# Antibody replacements at the surface of a DUF7674 protein

Target, a DUF7674 domain-containing protein from Pirellulaceae: MIDRAEMMQAIVSSCPAFAADYDAFVAEWKDESEIPYYLALGGFAQYVISLLETADRLRLQAAFEMIERLHIEGDKYVREAATTGILESLQNTSLHSQTKPDQFLEFLRPVSLRYWRKLEEFWEKGTIITDD

Starting antibody Fv: VH: QVQLTESGPGLVAPSQSLSITCTVSGFSLTSYDVHWVRQPPGKGLEWLVVIHYNGNEDYNSALKSRLSISKDNSKSQVFLKMNSLQTDDTAMYYCARGKTLDYWGQGTTLTVSS VL: DIELTQSPATLSVTPGDSVSLSCRASQSVIEFLHWYQQKSHESPRLLIKYIKYRNSGIPSRFSGSGSGTDFTLSINSVETEDFGMYFCQQSRFNAATFGGGTKLEIK

Structure prediction before any mutation:
Amino acid sequence: MIDRAEMMQAIVSSCPAFAADYDAFVAEWKDESEIPYYLALGGFAQYVISLLETADRLRLQAAFEMIERLHIEGDKYVREAATTGILESLQNTSLHSQTKPDQFLEFLRPVSLRYWRKLEEFWEKGTIITDD
Amino acid sequence: QVQLTESGPGLVAPSQSLSITCTVSGFSLTSYDVHWVRQPPGKGLEWLVVIHYNGNEDYNSALKSRLSISKDNSKSQVFLKMNSLQTDDTAMYYCARGKTLDYWGQGTTLTVSS
Amino acid sequence: DIELTQSPATLSVTPGDSVSLSCRASQSVIEFLHWYQQKSHESPRLLIKYIKYRNSGIPSRFSGSGSGTDFTLSINSVETEDFGMYFCQQSRFNAATFGGGTKLEIK
């Protein structure tokens, strides 16, 4: 079971090209006993968007395998963070300049795809997202 | 040194349009979002609009039909327009930087009066 | 639309008292909740970002706590320079919704 304390290291281990950005973030927050995890996840989402911009399919596949693993192996906090910290950010059209959220559909694994669709409904209708 | 400075017309008649400019220094408009926020006299803060570092825009839904925002990255300027002004648009208008609004301008007063 | 409700509307205290200001969201803002101070005739200034992280230069007597929908700004041993308005603000959905404010005033 992946908890909040293990989440970011699990991400970096699966997505080592994100490590430099994450290390810079941690250094910025070195005086805090706990980093702001949702801000760090926003950084990971920007990294994933950059992979789409450069058409880096292997790293995209690795990123979405990690996101799926967070949904399957994460505790309650980590599962919500994967949905509302990562997937919600990837759907945010304001973070995309040359890309569109729908370009991620081919990379989404089965559990993450279900939450992706629930988020789309939330954006359209305001429907509260519940854990399966 | 991060600075934001608002400039605008001061006094405008009802039904006319507002144009105000936020001039920034100490950071690039390609790296930071800029927001507009207003404060009617004696009242709280009301968010109006953001232009993101990448040029995308998000609006207060209640005011969206009357607002537009744009920027000139090379001149370090952000422009707010508001149409169909009424007396209840009288307020201090601020621009502010970033996701957390960490730097604010001094504000510019708009009075809408006949 | 997300509403932020701040309470109390006015809080009258003597310097040296410790106080707590409440902000409640109509739906979860997760951790995207920030606090601002506005003194008379001044622009707002960022105090606390992401629930609990003090902005650069903010004294340690200011602290934030909470989660999801229920948030608190605490001021330990209020100083005379702390009197003014306090606003919470959420940034979860790219919109910057503000609460109605709490006025901190001298008793």

In the starting model, VH CDR-H2 met the target around Ser94, where a helix gives way to a loop. The VL loops reached target Trp29, Glu34 and Tyr38, as well as Glu88, Phe122 and Trp123. All structures, and all gains, losses and unchanged outcomes, were computed rather than measured. Antibody residues are marked VH or VL and numbered sequentially along each chain.

## CDR-L3 and the other contact loops

The first mutant, VL A95P, replaced an alanine with no lasting target contact. It was predicted to bind much more weakly than the starting design. No reliable binding pose emerged; proline may have distorted CDR-L3 by restricting its backbone.

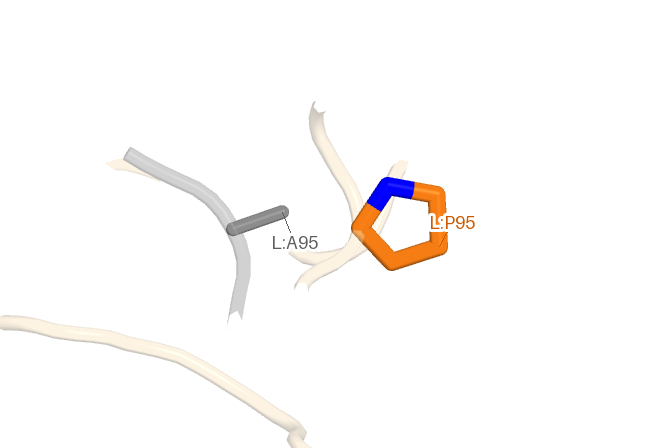
VL A95P overlaid on the earlier pose, with old side chains gray, new ones orange and target residues blue, though none is near enough to appear here. Each close-up shows one of several predicted models, with close polar atoms joined by dashes; a bond that most other predictions lack is treated as absent in the text.

VH N54Y + VL N94D changed two asparagines, the first hydrogen-bonded to the target Ser94 backbone, the second to target Asn92 and Ser94. The predicted effect was strongly negative. The complex could not be modelled with confidence, so added bulk and added charge both remained possible causes.

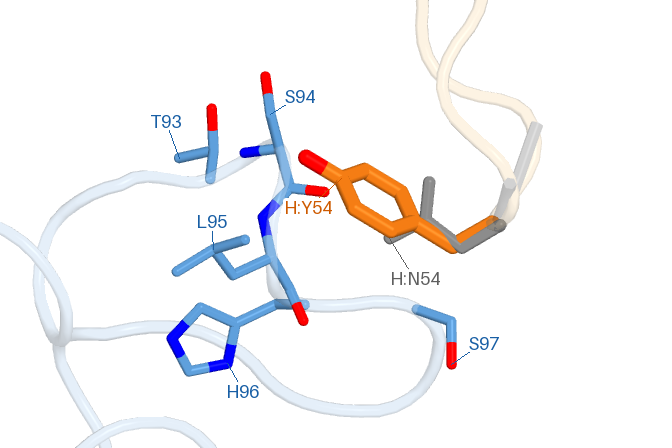
VH N54Y overlaid on the earlier pose, beside target Thr93 through Ser97.

VL E31Y + VL Y53S replaced a glutamate contacting target Tyr38 and Tyr77, and a tyrosine lying against target Trp29, Glu32 and Pro36 while bonding to nearby backbone. The pair was predicted to weaken binding greatly. Its placement was uncertain; losing the broad tyrosine contact was a plausible, unisolated cause.

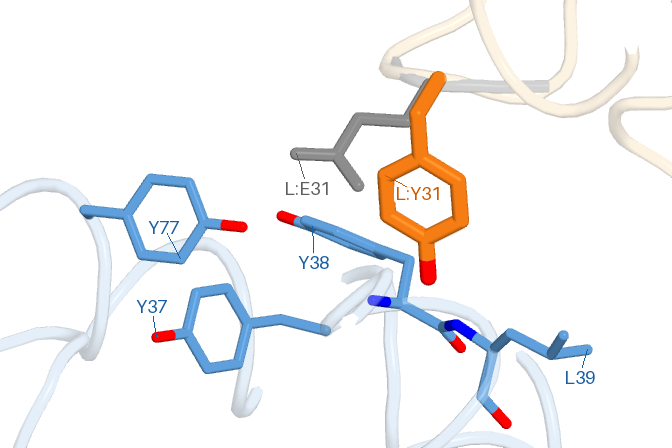
VL E31Y overlaid on the earlier pose, near target Tyr37, Tyr38, Leu39 and Tyr77.

## CDR-H3 and CDR-L3

VH K99E reversed the charge of a lysine that had no consistent target partner. It was predicted to strengthen binding and was carried forward. The glutamate only grazed target Leu39, which explained little; negative charge may instead have altered the loop's conformation or electrostatics.

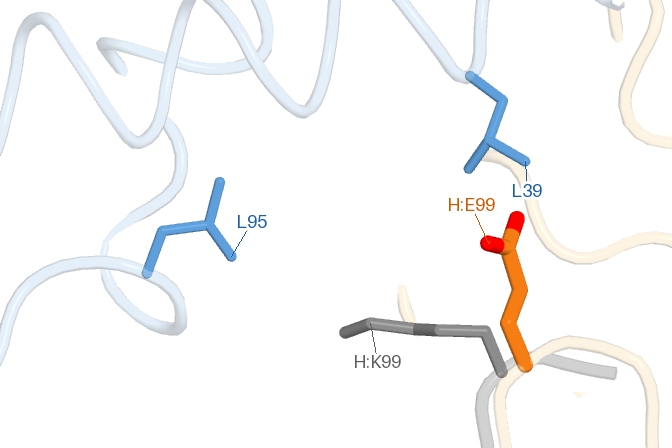
VH K99E near target Leu39 and Leu95.

VL F93Y added a hydroxyl to a ring resting against target Phe122 and Trp123. This mutant was expected to be a weaker binder than the best design so far. Tyrosine retained only the Trp123 contact, perhaps fitting the aromatic patch less well in this background.

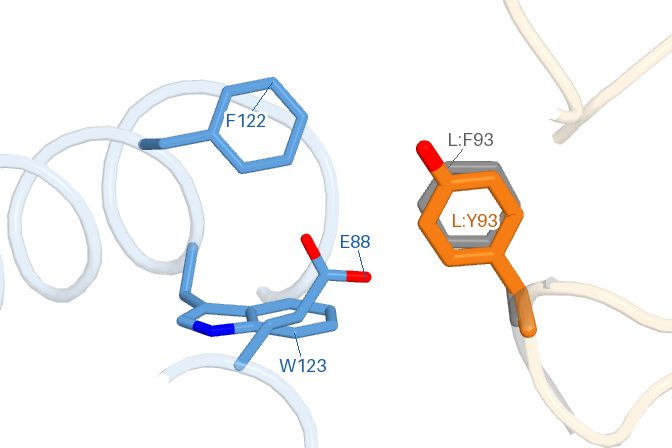
VL F93Y with target Glu88, Phe122 and Trp123.

## CDR-H2 and the target Ser94 region

VH Y53L + VH N56W replaced a tyrosine brushing target Gln46 and Leu95, and an asparagine bonded to the backbone of target Ser94 and His96. Together they were predicted to diminish binding sharply. No dependable pose resulted; tryptophan may have been too bulky for the amide's place.

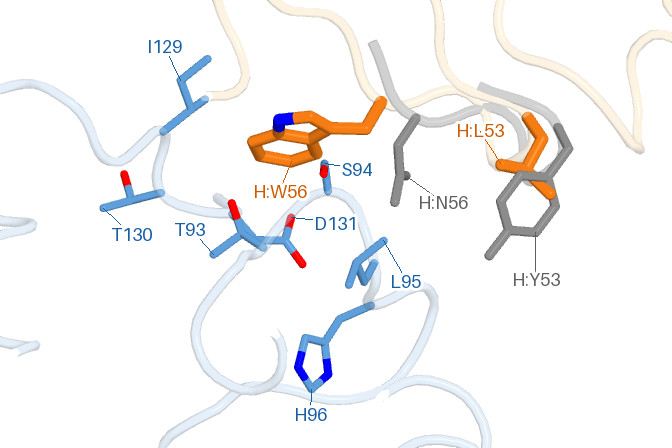
VH Y53L + VH N56W with target Thr93 through His96 and Ile129 through Asp131.

VH N54T + VL Q27L altered the asparagine bonded to the target Ser94 backbone and a glutamine skimming target Phe122. The predicted effect was positive, and both replacements were retained. Threonine kept the bond and nestled against target Leu95, His96 and Ser97, whereas leucine made no persistent contact. VH Tyr53 also settled against target Leu95, while VL Asn94 lost its bond to target Ser94. Broader packing may have helped, but neither replacement was tested alone.

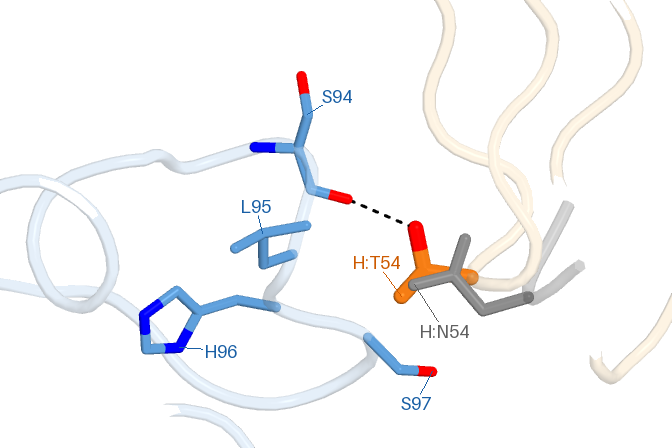
VH N54T with target Ser94 through Ser97.

VH N56E + VL Y53I replaced the asparagine now bonded to the backbone of target Thr93, Ser94 and His96, and the tyrosine covering target Trp29, Glu32, Ile35 and Pro36. The mutant was predicted to bind far more weakly than the best design so far. Glutamate touched Ser94 without those bonds, and isoleucine reached only Pro36. These losses probably outweighed a new bond from VH His52 to target Ser94.

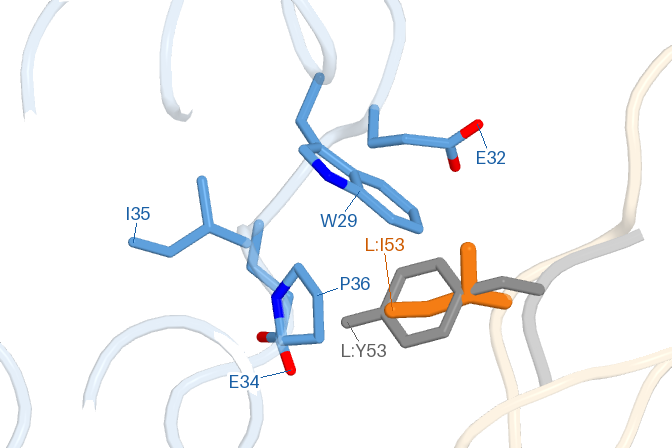
VL Y53I with target Trp29, Glu32 and Glu34 through Pro36.

VH H52Q replaced a histidine lying against target Ser94. It was predicted to weaken binding substantially. Yet glutamine kept that contact, and both it and VL Asn94 gained hydrogen bonds to Ser94. The contacts did not explain the result.

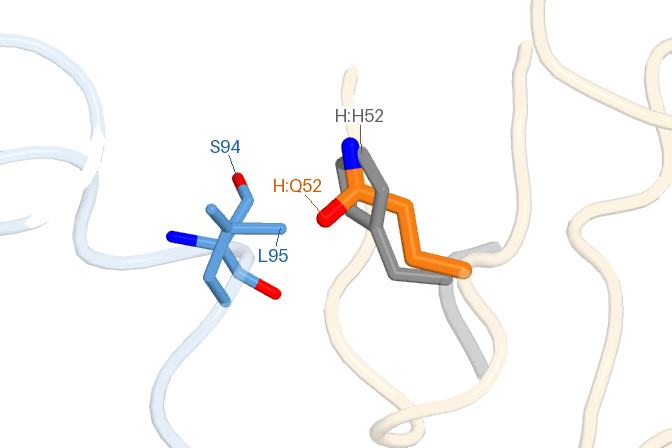
VH H52Q with target Ser94 and Leu95.

VH Y53F removed the hydroxyl from a tyrosine that now bonded to target Gln46 and leaned on Leu95. Predicted binding was essentially unchanged, and the replacement was not adopted. Phenylalanine kept the Leu95 contact, while new bonds from VH His52 and VL Asn94 to target Ser94 possibly offset the lost Gln46 bond.

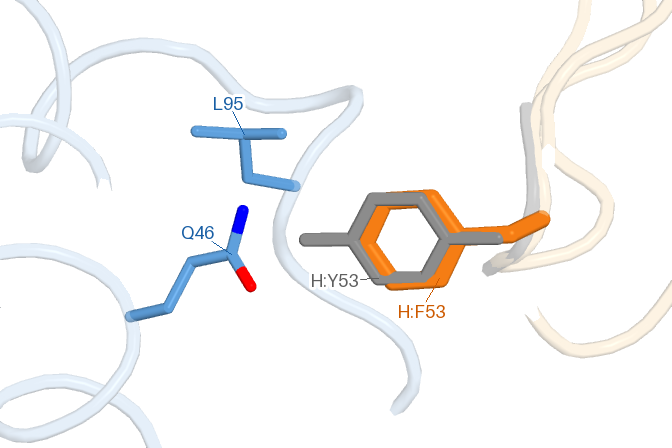
VH Y53F with target Gln46 and Leu95.

VH N56L + VL I30M changed the asparagine bonded to the backbone around target Ser94 and an isoleucine touching target Tyr38 and Thr84. This was expected to be a much weaker binder. It could not be placed reliably; leucine's inability to form side-chain hydrogen bonds may have contributed.

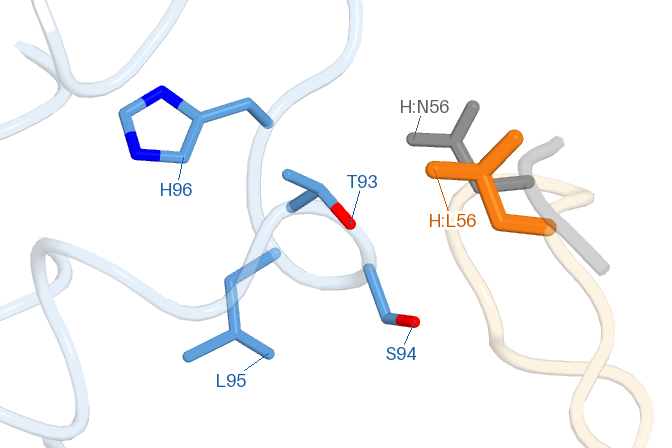
VH N56L with target Thr93 through His96.

## Aromatic and polar contacts across both chains

VH E99F + VL Y53N replaced a glutamate then lacking stable contacts and the tyrosine spanning target Trp29, Glu32, Ile35 and Pro36. The predicted effect was large and negative. Phenylalanine found no steady partner. Asparagine preserved the Trp29 contact and a bond to the target Glu34 backbone, but was probably too small to substitute for the ring.

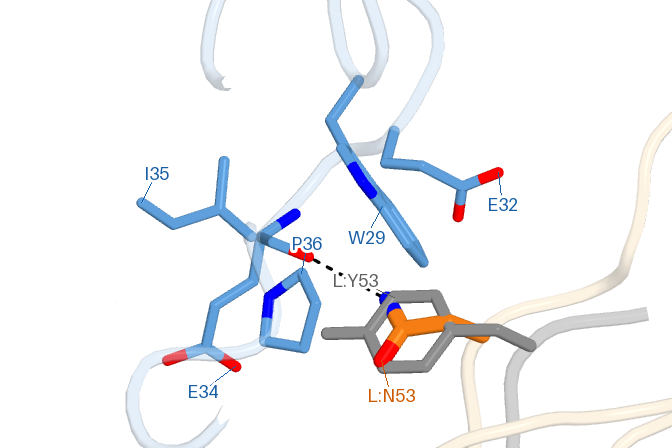
VL Y53N with target Trp29, Glu32 and Glu34 through Pro36.

VH D58F replaced an aspartate hydrogen-bonded to target Ser94. It was predicted to diminish binding greatly. Phenylalanine lay against the serine without bonding to it, suggesting that this spot needed a polar partner.

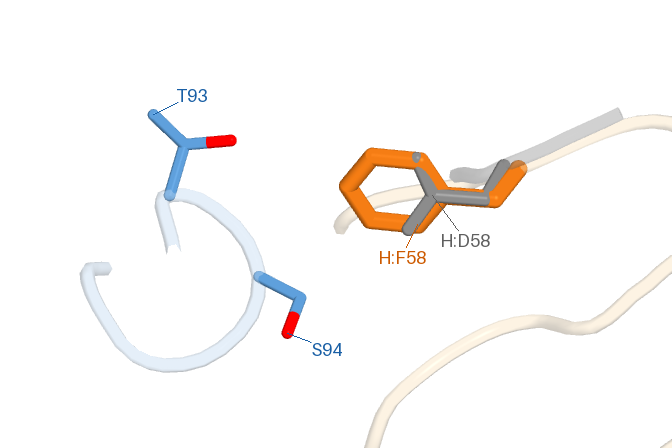
VH D58F with target Thr93 and Ser94.

VL F93Y recurred, now alongside VH Thr54 and VL Leu27, with the original ring still against target Phe122 and Trp123. The predicted effect was neutral, and phenylalanine stayed. Tyrosine again contacted only Trp123, so any cost of losing Phe122 apparently depended on the background.

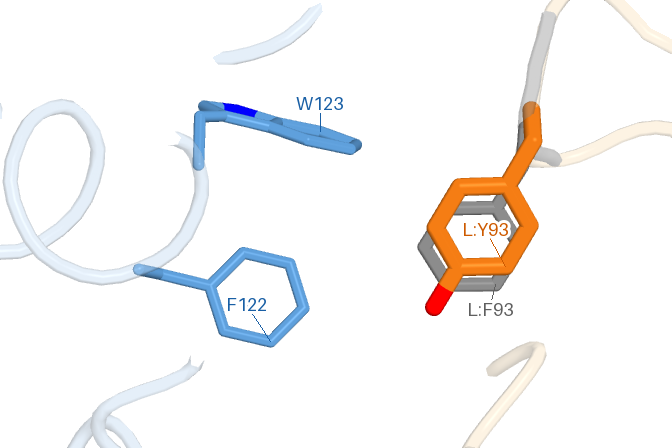
VL F93Y with target Phe122 and Trp123.

VH T54N + VL E31I reverted the threonine contacting target Ser94 through Ser97 and replaced the glutamate that touched target Tyr38 and bonded to Tyr77. The mutant was predicted to bind more tightly and became the best design so far. Asparagine kept only the Ser94 backbone bond, and isoleucine only the Tyr38 contact. VL Tyr50 took over contact with target Trp29 from VL Lys49, and VL Asn94 regained its bond to target Ser94. VH Tyr53 and VL Ile30 lost their packing against target Leu95 and Thr84, respectively. A nonpolar neighbour may have suited the Tyr38 ring, although the two replacements were not separated.

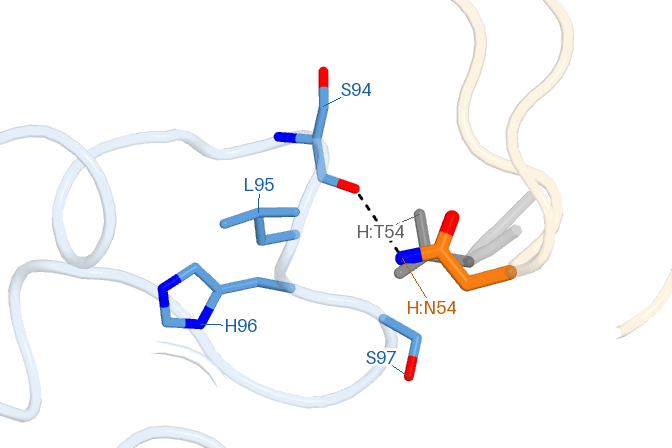
VH T54N with target Ser94 through Ser97.

VH E99D + VL Y50S shortened a glutamate lightly touching target Leu39 and replaced a tyrosine set against target Trp29 and Leu39. The pair was predicted to weaken binding severely. No trustworthy pose was obtained; serine may have left that hydrophobic surface uncovered.

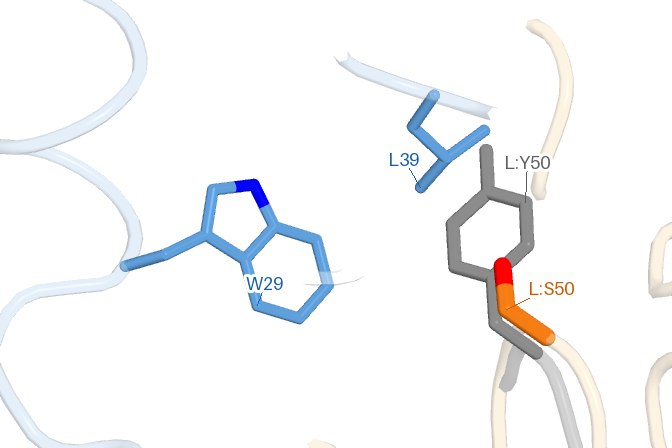
VL Y50S with target Trp29 and Leu39.

## The interface as a whole

The best design overall carried VH K99E + VL Q27L + VL E31I. It had a confidently modelled interface and was predicted to bind far more tightly than the starting design.

Final sequence: VH: QVQLTESGPGLVAPSQSLSITCTVSGFSLTSYDVHWVRQPPGKGLEWLVVIHYNGNEDYNSALKSRLSISKDNSKSQVFLKMNSLQTDDTAMYYCARGETLDYWGQGTTLTVSS VL: DIELTQSPATLSVTPGDSVSLSCRASLSVIIFLHWYQQKSHESPRLLIKYIKYRNSGIPSRFSGSGSGTDFTLSINSVETEDFGMYFCQQSRFNAATFGGGTKLEIK

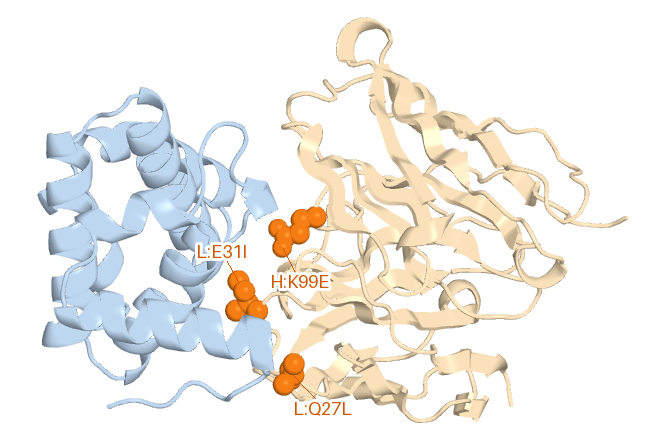
The final complex, with the target pale blue, the antibody pale orange and side chains differing from the start as orange spheres.

Around target Ser94, the predictions favored compact polar side chains: VH His52, Asn56 and Asp58, asparagine or threonine at VH 54, and VL Asn94. Elsewhere they favored aromatic rings, with VL Tyr50 and Tyr53 around target Trp29, and VL Phe93 against target Phe122 and Trp123. Nonpolar VL Ile30, Ile31 and Phe32 surrounded target Tyr38. VL Lys52 and Arg92 formed salt bridges to target Glu34 and Glu88 but were never varied. At VH 99, glutamate was preferred to lysine despite scant contact.

The clearest replacements to avoid were proline at VL 95, glutamine at VH 52 and phenylalanine at VH 58. On the less direct evidence of paired replacements, the predictions also favored preserving the backbone-bonding amide of VH Asn56 and both CDR-L2 tyrosines.